# Interface changes in a minibinder designed against ComGF

The target was ComGF, a minor pilin of the competence type IV pilus of *Staphylococcus simulans*. The site comprised an exposed strand edge, the adjoining sheet surface and a neighbouring helix, and the binder was an 85-residue miniprotein. Every structure and outcome described here was computed, and none was measured.

Target sequence: PLFKSVKTVNKHMDDASLCHYEFFAQDISREIKHIPIDKINVSNRRITLQEDSKQTAYIFSNRKIYKNINSRGNITLIQDISDFKVTKIDDKYLKVEMTLIENEEKYYKVLYL

Starting binder sequence: SLAAARAITDRVAAVLIDAGRTNFSLFVTVDDGGQLHVSASADDPDRDFDLDPDSPDFARLAAEIVRRNPDLVVLPDGRVRRRRQ

Folding the sequences together gives this model.
Amino acid sequence: PLFKSVKTVNKHMDDASLCHYEFFAQDISREIKHIPIDKINVSNRRITLQEDSKQTAYIFSNRKIYKNINSRGNITLIQDISDFKVTKIDDKYLKVEMTLIENEEKYYKVLYL
Amino acid sequence: SLAAARAITDRVAAVLIDAGRTNFSLFVTVDDGGQLHVSASADDPDRDFDLDPDSPDFARLAAEIVRRNPDLVVLPDGRVRRRRQ
């Protein structure tokens, strides 16, 4: 716990919702860390990472983000998402925008990878 | 508004990206007066995040944010907002 993020937590979201976002953000950050940008395919609903024989996909559908590996084991990482948009910028990095819903409130979060 | 949230996060992100930072998130909250605050967090658990007051690069990055965005201020806790009139 000593290396947990010391960044300001959004005071209007409960801890469980923030933990789910942090898990998603850290999961994709770990998976993408060593993948060249030209092996990353993006659309407005899908991020696909290709590493040799392993293909990892993050898929937005039904207000949730699922993860699979080689099209197997769709695991829900986070839910209650009203909007999801991915942009590959300058063939250098990804901008991942998300709108989370909690208690009828919307929370804007953006991840740079 | 979403547009306002996107605009302020884009400006903060530009400084962080130009400084070579990757794998970070920006968050927007609204205070009681309707003012947007941008918070930042590192998404790589093996790395310190420079827009953290305890980071050795905090003062430098905070100054660069303000230099490139004179209408913004960086608070002592690392949050970024527009300068009050």

In the starting model, the binder's first strand formed backbone hydrogen bonds with target Val110 and Tyr112. Its first helix lay across target Tyr93, Tyr108, Val110 and Tyr112, with salt bridges from binder Arg6 to target Glu97 and from binder Asp10 to target Lys95. A binder loop carrying Asp43 and Asp44 reached the target helix. In each round, a script made changes to the best design so far, termed the incumbent, and the variant was compared with it.

## 1. N23M + F49D

The N23M + F49D variant was expected to be a much stronger binder than the starting design and became the incumbent. On the first strand, Met23 kept the asparagine's backbone hydrogen bond to target Tyr112 and its contact with Ser29, while its longer side chain also reached target Lys33. Loop position 49 had no persistent target contact as either residue. The binder shifted, and its Leu26 left target Tyr112. The gain could not be assigned to either change alone.

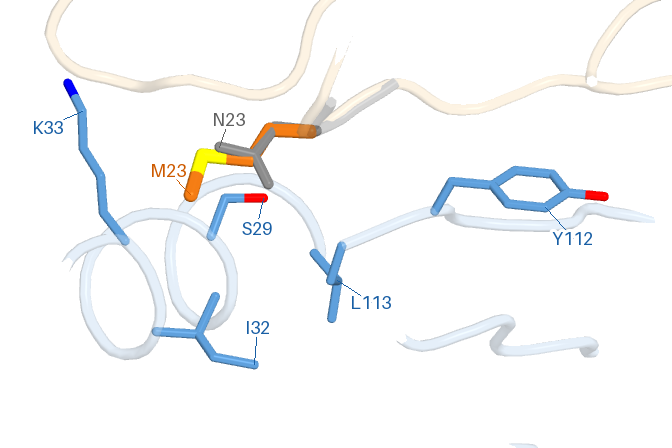
N23M beside target Ser29, Lys33 and Tyr112, with the old side chain in gray, the new one in orange and target residues in blue. Only one of the repeated predictions is pictured each time, with dashes for its possible hydrogen bonds; the text goes by what most predictions agree on, which may be fewer bonds.

## 2. D10N + L61Q

D10N + L61Q was predicted to be severely damaging and was discarded. Binder Asp10 had paired with target Lys95, whereas Leu61, in the second helix, had no lasting target contact. The variant could not be placed reliably on the target. Neutralising the salt bridge may have been responsible, as may disturbing the binder's fold with a polar residue at position 61.

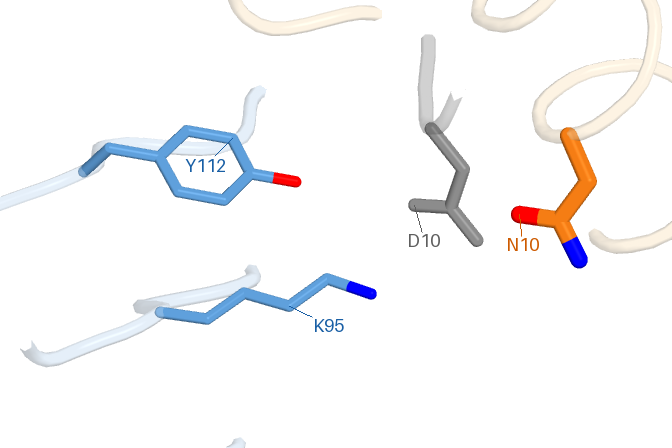
D10N near target Lys95 and Tyr112, with the variant superimposed on the incumbent's pose.

## 3. L26Y + D44E

A far weaker binder was expected from L26Y + D44E, so the incumbent stood. Binder Leu26 had met target Val110 through both backbone and side chain, and Asp44 had formed a salt bridge with target Lys33. No dependable binding arrangement remained. Tyrosine may have been too bulky for the paired strand, although the longer acid in the loop could also have contributed.

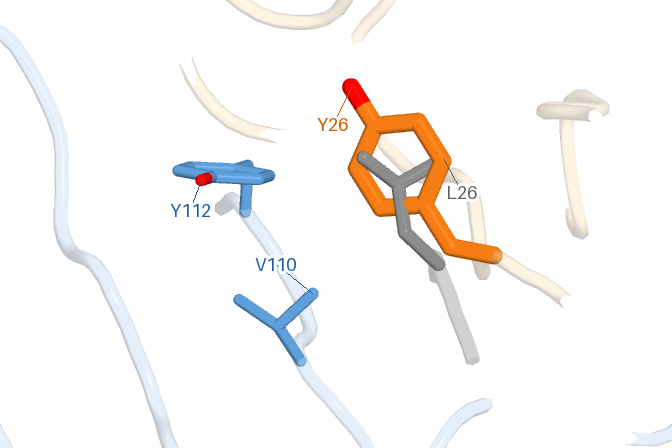
L26Y with target Val110 and Tyr112.

## 4. M23N + D43N

M23N + D43N was predicted to be tolerated, but offered no advantage and was not retained. Binder Asn23 kept the backbone bond to target Tyr112 while losing Lys33, and Asn43 stayed against target Ala25 while losing Leu111. Binder Arg6 gained contact with target Tyr108. Reverting position 23 at so little cost suggested that Asp49 had contributed in round 1, unless Asn43 compensated here.

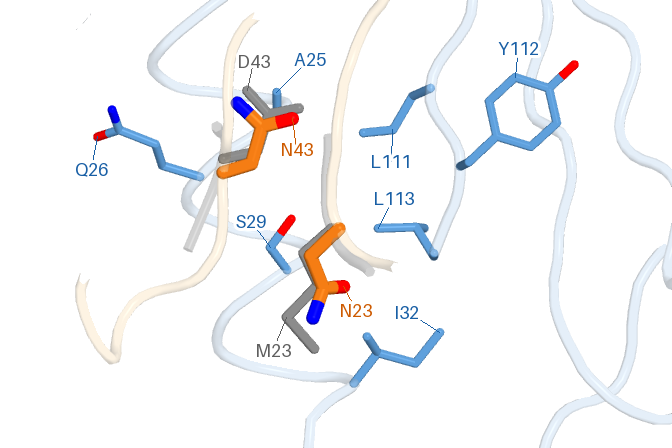
M23N + D43N among target Ala25, Ser29, Leu111 and Tyr112.

## 5. D49M + L61K

With D49M + L61K, the design was expected to be a much weaker binder and was rejected. Neither binder position had touched the target consistently, so direct contacts did not explain why the variant lacked a credible bound model. Leu61 had also been replaced in round 2, which was compatible with a structural role, but the loss of Asp49 was another candidate.

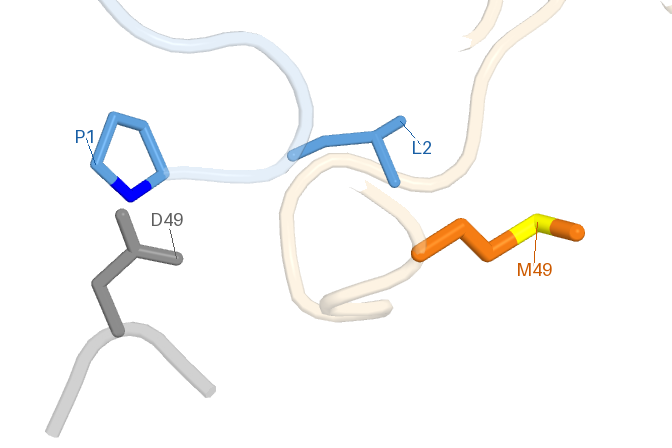
D49M near target Pro1 and Leu2, with the variant overlaid on the incumbent's pose.

## 6. D10E + S25M

The pair D10E + S25M was predicted to be damaging and was dropped. Binder Glu10 preserved the salt bridge to target Lys95. On the first strand, Met25 lost the serine's hydrogen bond to target Tyr21 and rested against Tyr21 and Leu111. The binder moved, bringing its Phe27 to target Tyr107 and its Leu51 to target Phe3, while its Asp43 left Leu111. Methionine may have crowded this region, although its effect was not isolated.

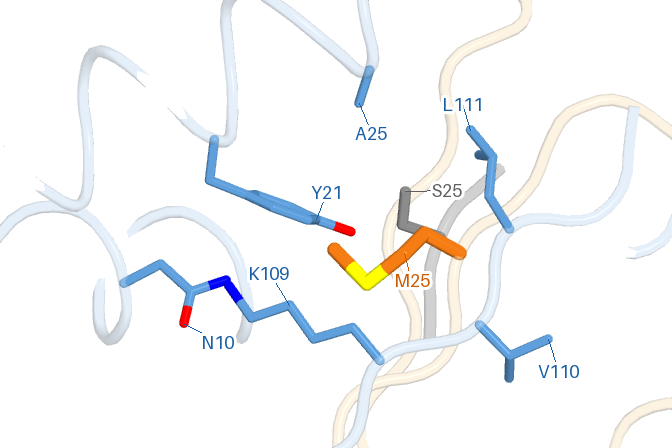
S25M surrounded by target Tyr21, Ala25 and Leu111.

## 7. L26H + P45Q

L26H + P45Q was predicted to be highly damaging, leaving the incumbent in place. Binder Leu26 had lain against target Val110, and loop residue Pro45 against target Arg30; the variant had no well-defined placement. Histidine, like tyrosine earlier, put a ring with polar atoms beside an aliphatic partner, a plausible mismatch. Removing proline may also have loosened the loop.

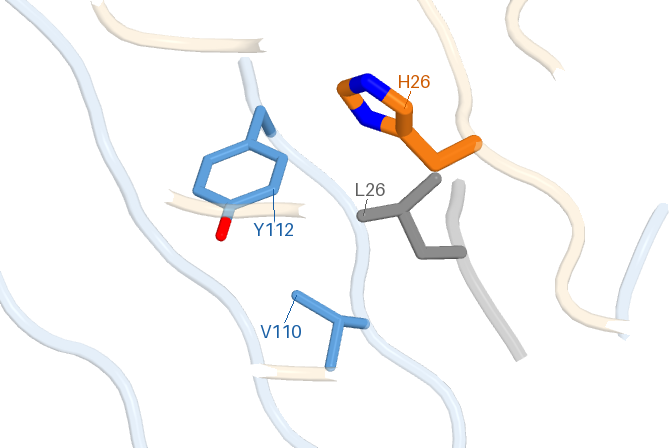
L26H next to target Val110 and Tyr112.

## 8. A13I + G78W

The variant carrying A13I + G78W was expected to be a far weaker binder and was set aside. Ala13 of the first helix had sat against target Tyr112, while Gly78 of the binder's fourth strand had no regular target contact. No reliable complex emerged. Both changes added bulk, which could have obstructed the helix's approach or strained the binder's fold.

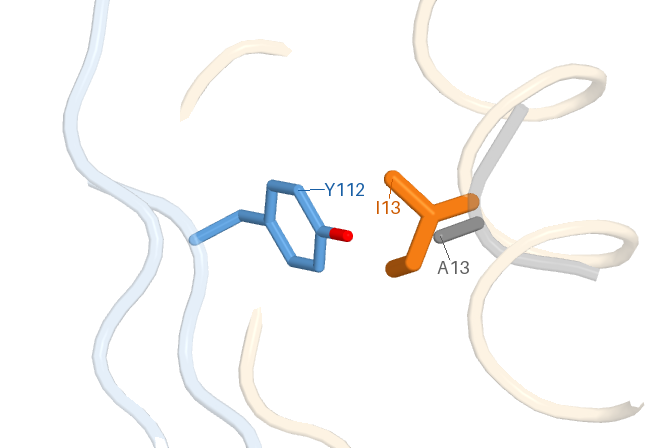
A13I facing target Tyr112.

## 9. L2H

On its own, L2H was predicted to be damaging, and it was not adopted. Leu2, at the start of the first helix, had packed against target Tyr108, whereas histidine only grazed target Thr99, Lys106 and Tyr108. The binder shifted, and its Leu26 regained target Tyr112. The rigid imidazole probably fitted this surface less closely than leucine.

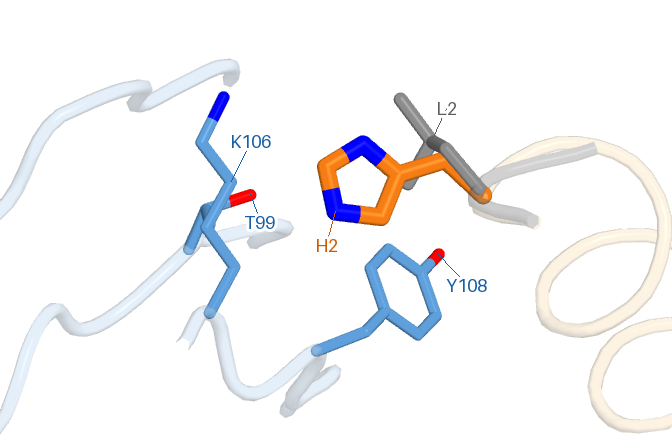
L2H near target Thr99, Lys106 and Tyr108.

## 10. M23G + D49F

A weaker binder was expected from M23G + D49F, and neither change was kept. Binder Gly23 retained the backbone bond to target Tyr112 but had no side chain to offer Ser29 or Lys33. Phe49 again found no stable partner. In the altered pose, binder Thr22 met target Leu113 and binder Leu26 met Tyr112. Lost packing, a more flexible strand or removal of Asp49 could each have accounted for the decline.

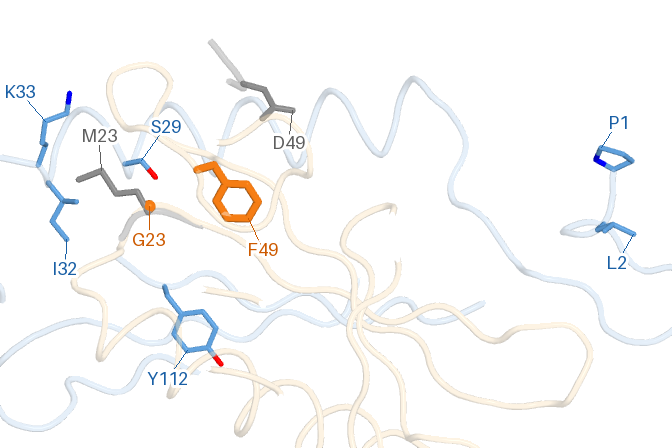
M23G + D49F with target Pro1, Leu2, Ser29, Lys33 and Tyr112.

## 11. D43T

The single change D43T was predicted to be highly advantageous and produced a new incumbent. Binder Thr43 kept the loop's contacts with target Ala25 and Leu111 and added a hydrogen bond to target Ser29. Binder Ser25 also gained a hydrogen bond to the backbone of target Val110. Threonine appeared to suit this mixed surface by combining a hydroxyl with a methyl group, which neither aspartate nor asparagine could offer.

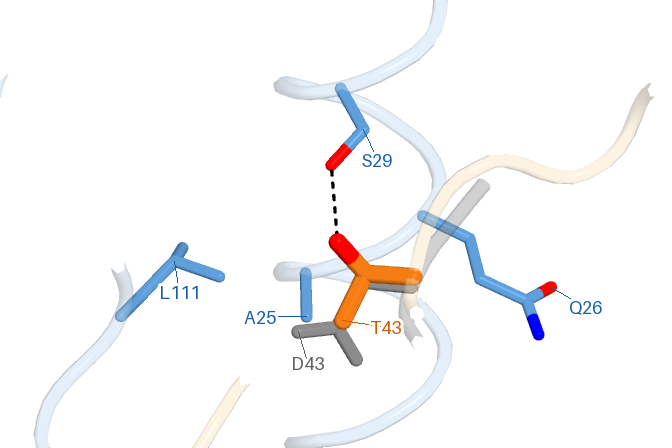
D43T among target Ala25, Gln26, Ser29 and Leu111.

## 12. M23R + D32Q

M23R + D32Q was predicted to be tolerated without benefit, so the incumbent was unchanged. Binder Arg23 maintained the backbone bond to target Tyr112 and the contacts with Ser29 and Lys33, but exchanged target Ile32 for Leu113. Its packing may have offset the repulsion expected from nearby Lys33. Binder loop position 32 had no persistent target contact before or after.

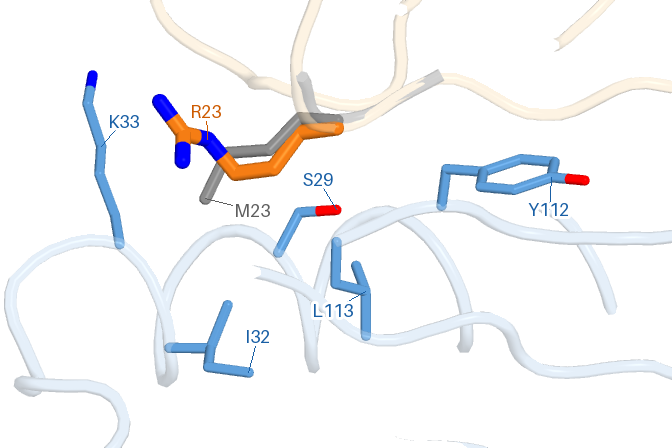
M23R beside target Ser29, Ile32, Lys33 and Leu113.

## 13. F24Y + P45L

The F24Y + P45L design was expected to be a weaker binder and was discarded. Binder Tyr24 reproduced the phenylalanine's backbone bond and packing with target Tyr112, while Leu45 touched target Gln26 in place of Arg30. Binder Leu2 moved from target Tyr108 to Thr99 and Lys106, and binder Thr22 reached target Leu113. The contacts gave no clear cause; the added hydroxyl or a less rigid loop may have been costly.

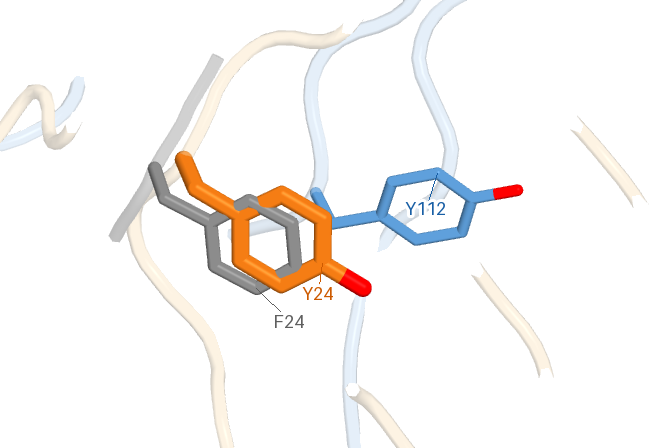
F24Y against target Tyr112.

## 14. M23K

M23K alone was predicted to be severely damaging and was rejected. Binder Lys23 lost the packing against target Ser29, Ile32 and Lys33 and the backbone bond, merely brushing Tyr112 and Leu113. As the pose changed, binder Ser25 lost its packing with target Tyr21 and its bond to Val110, binder Thr43 left target Ala25, and binder Phe27 met target Met13 and Tyr107. Charge alone was an insufficient explanation, since arginine had been tolerated alongside D32Q. Lysine's more concentrated charge may have been harder to accommodate near target Lys33.

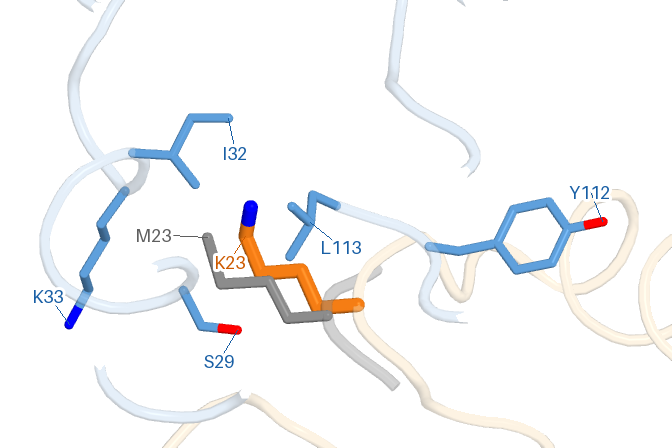
M23K with target Ser29, Ile32, Lys33, Tyr112 and Leu113.

## 15. T29D

Predicted to be roughly neutral, T29D was not carried forward. Thr29, on the binder's first strand, had lacked a consistent partner, whereas aspartate touched target Val9. The pose shifted, and binder Asp32 formed a hydrogen bond to target Asn10. These added contacts may have been too peripheral to matter.

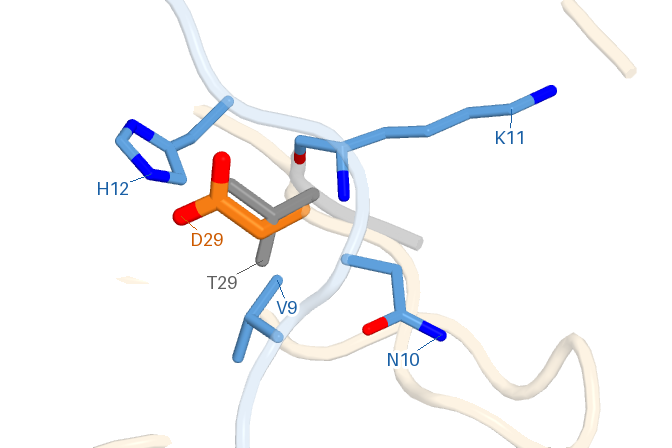
T29D near target Val9, Asn10, Lys11 and His12.

## 16. T22R + F27S

With T22R + F27S, the design was expected to be a stronger binder, and it replaced the incumbent. Binder loop residue Thr22 had only skimmed target Tyr112, but arginine lay against target Tyr93, a pairing that suits an aromatic ring. On the first strand, Ser27 preserved the contact with target Lys109 and added a hydrogen bond that the phenylalanine side chain could not make. Binder Met23 also reached target Leu113. Either change, or both, could have supplied the gain.

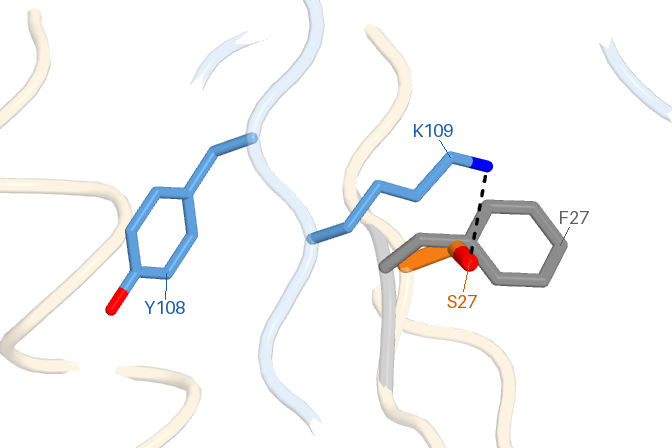
F27S beside target Tyr108 and Lys109.

## 17. L2T + S25G

L2T + S25G was predicted to be tolerated but did not displace the incumbent. Binder Thr2 stayed against target Tyr108, unlike the earlier histidine, suggesting that fit mattered more there than strict hydrophobicity. Binder Gly25 lost the hydrogen bond and packing with target Tyr21 and only grazed Val110 and Leu111, while binder Thr43 lost Leu111. The serine's interactions therefore seemed dispensable, unless Thr2 compensated.

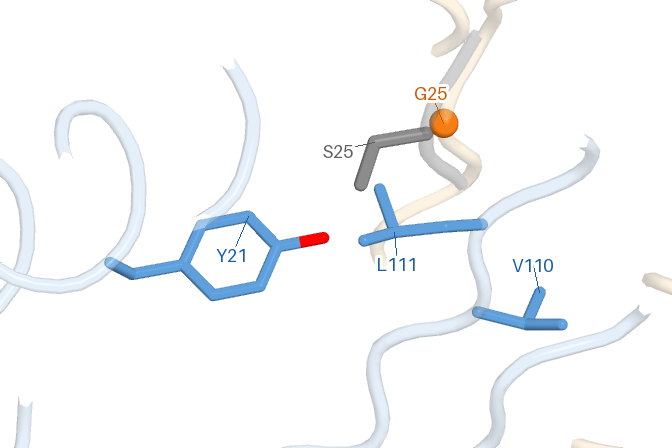
S25G with target Tyr21, Val110 and Leu111.

## 18. F24N + D44E

A much weaker binder was expected from F24N + D44E, and the incumbent stood. Binder Phe24 had engaged target Tyr112, and Asp44 had paired with target Lys33; the variant gave no trustworthy bound arrangement. Loss of aromatic packing was a plausible cause. However, D44E had also featured in round 3, so the longer acid remained suspect.

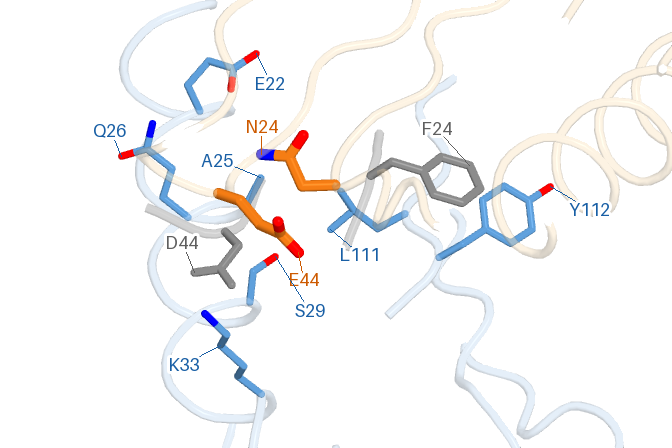
F24N + D44E among target Ser29, Lys33, Leu111 and Tyr112.

## The final design and the preferences of ComGF

The best design was that of round 16, carrying T22R + N23M + F27S + D43T + F49D. It was expected to be a much stronger binder than the starting design, and its interface was modelled with confidence.

Final binder sequence: SLAAARAITDRVAAVLIDAGRRMFSLSVTVDDGGQLHVSASATDPDRDDDLDPDSPDFARLAAEIVRRNPDLVVLPDGRVRRRRQ

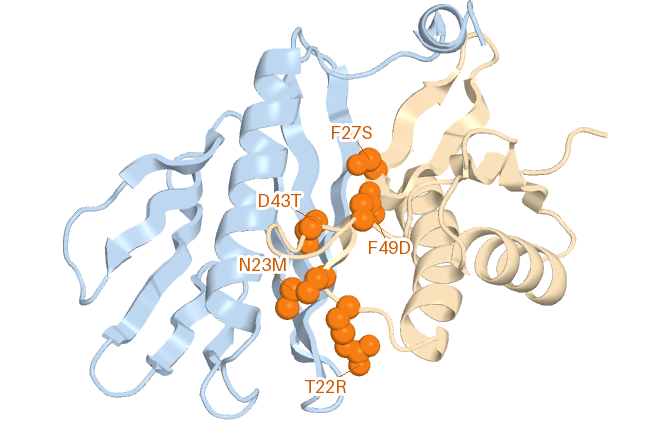
The whole final complex, with the target in pale blue, the binder in pale orange and side chains that differ from the start as orange spheres.

The predictions favoured a binder that paired a strand with the target's sheet edge. Binder Met23, Phe24, Leu26 and Val28 made backbone bonds along target Tyr112, Val110 and Tyr108, and binder Val30 bonded to the backbone of target Lys11. Phenylalanine at position 24 and leucine at 26 supplied nonpolar packing. On the binder helix, the favoured pattern was leucine or threonine at 2, a small residue at 13 and hydrophobic Ile17 against the target's tyrosines, with Arg6 and Asp10 complementing target Glu97 and Lys95.

Against the target helix, the clearest preference was for threonine at binder position 43. Methionine at 23 provided long, uncharged packing, Pro45 lay against target Gln26 and Arg30, and binder Asp44 and Asp46 met the basic patch of target Arg30 and Lys33. Arginine at 22 and serine at 27 were favoured as a pair.

The predictions argued most directly against lysine at binder position 23 and histidine at 2. Evidence from paired changes also discouraged polar rings at 26, bulk at 13 or 25, neutralising Asp10, lengthening Asp44 and replacing Phe24 or Pro45. The same caution extended to binder Asp49, Leu61 and Gly78, despite their lack of persistent target contacts.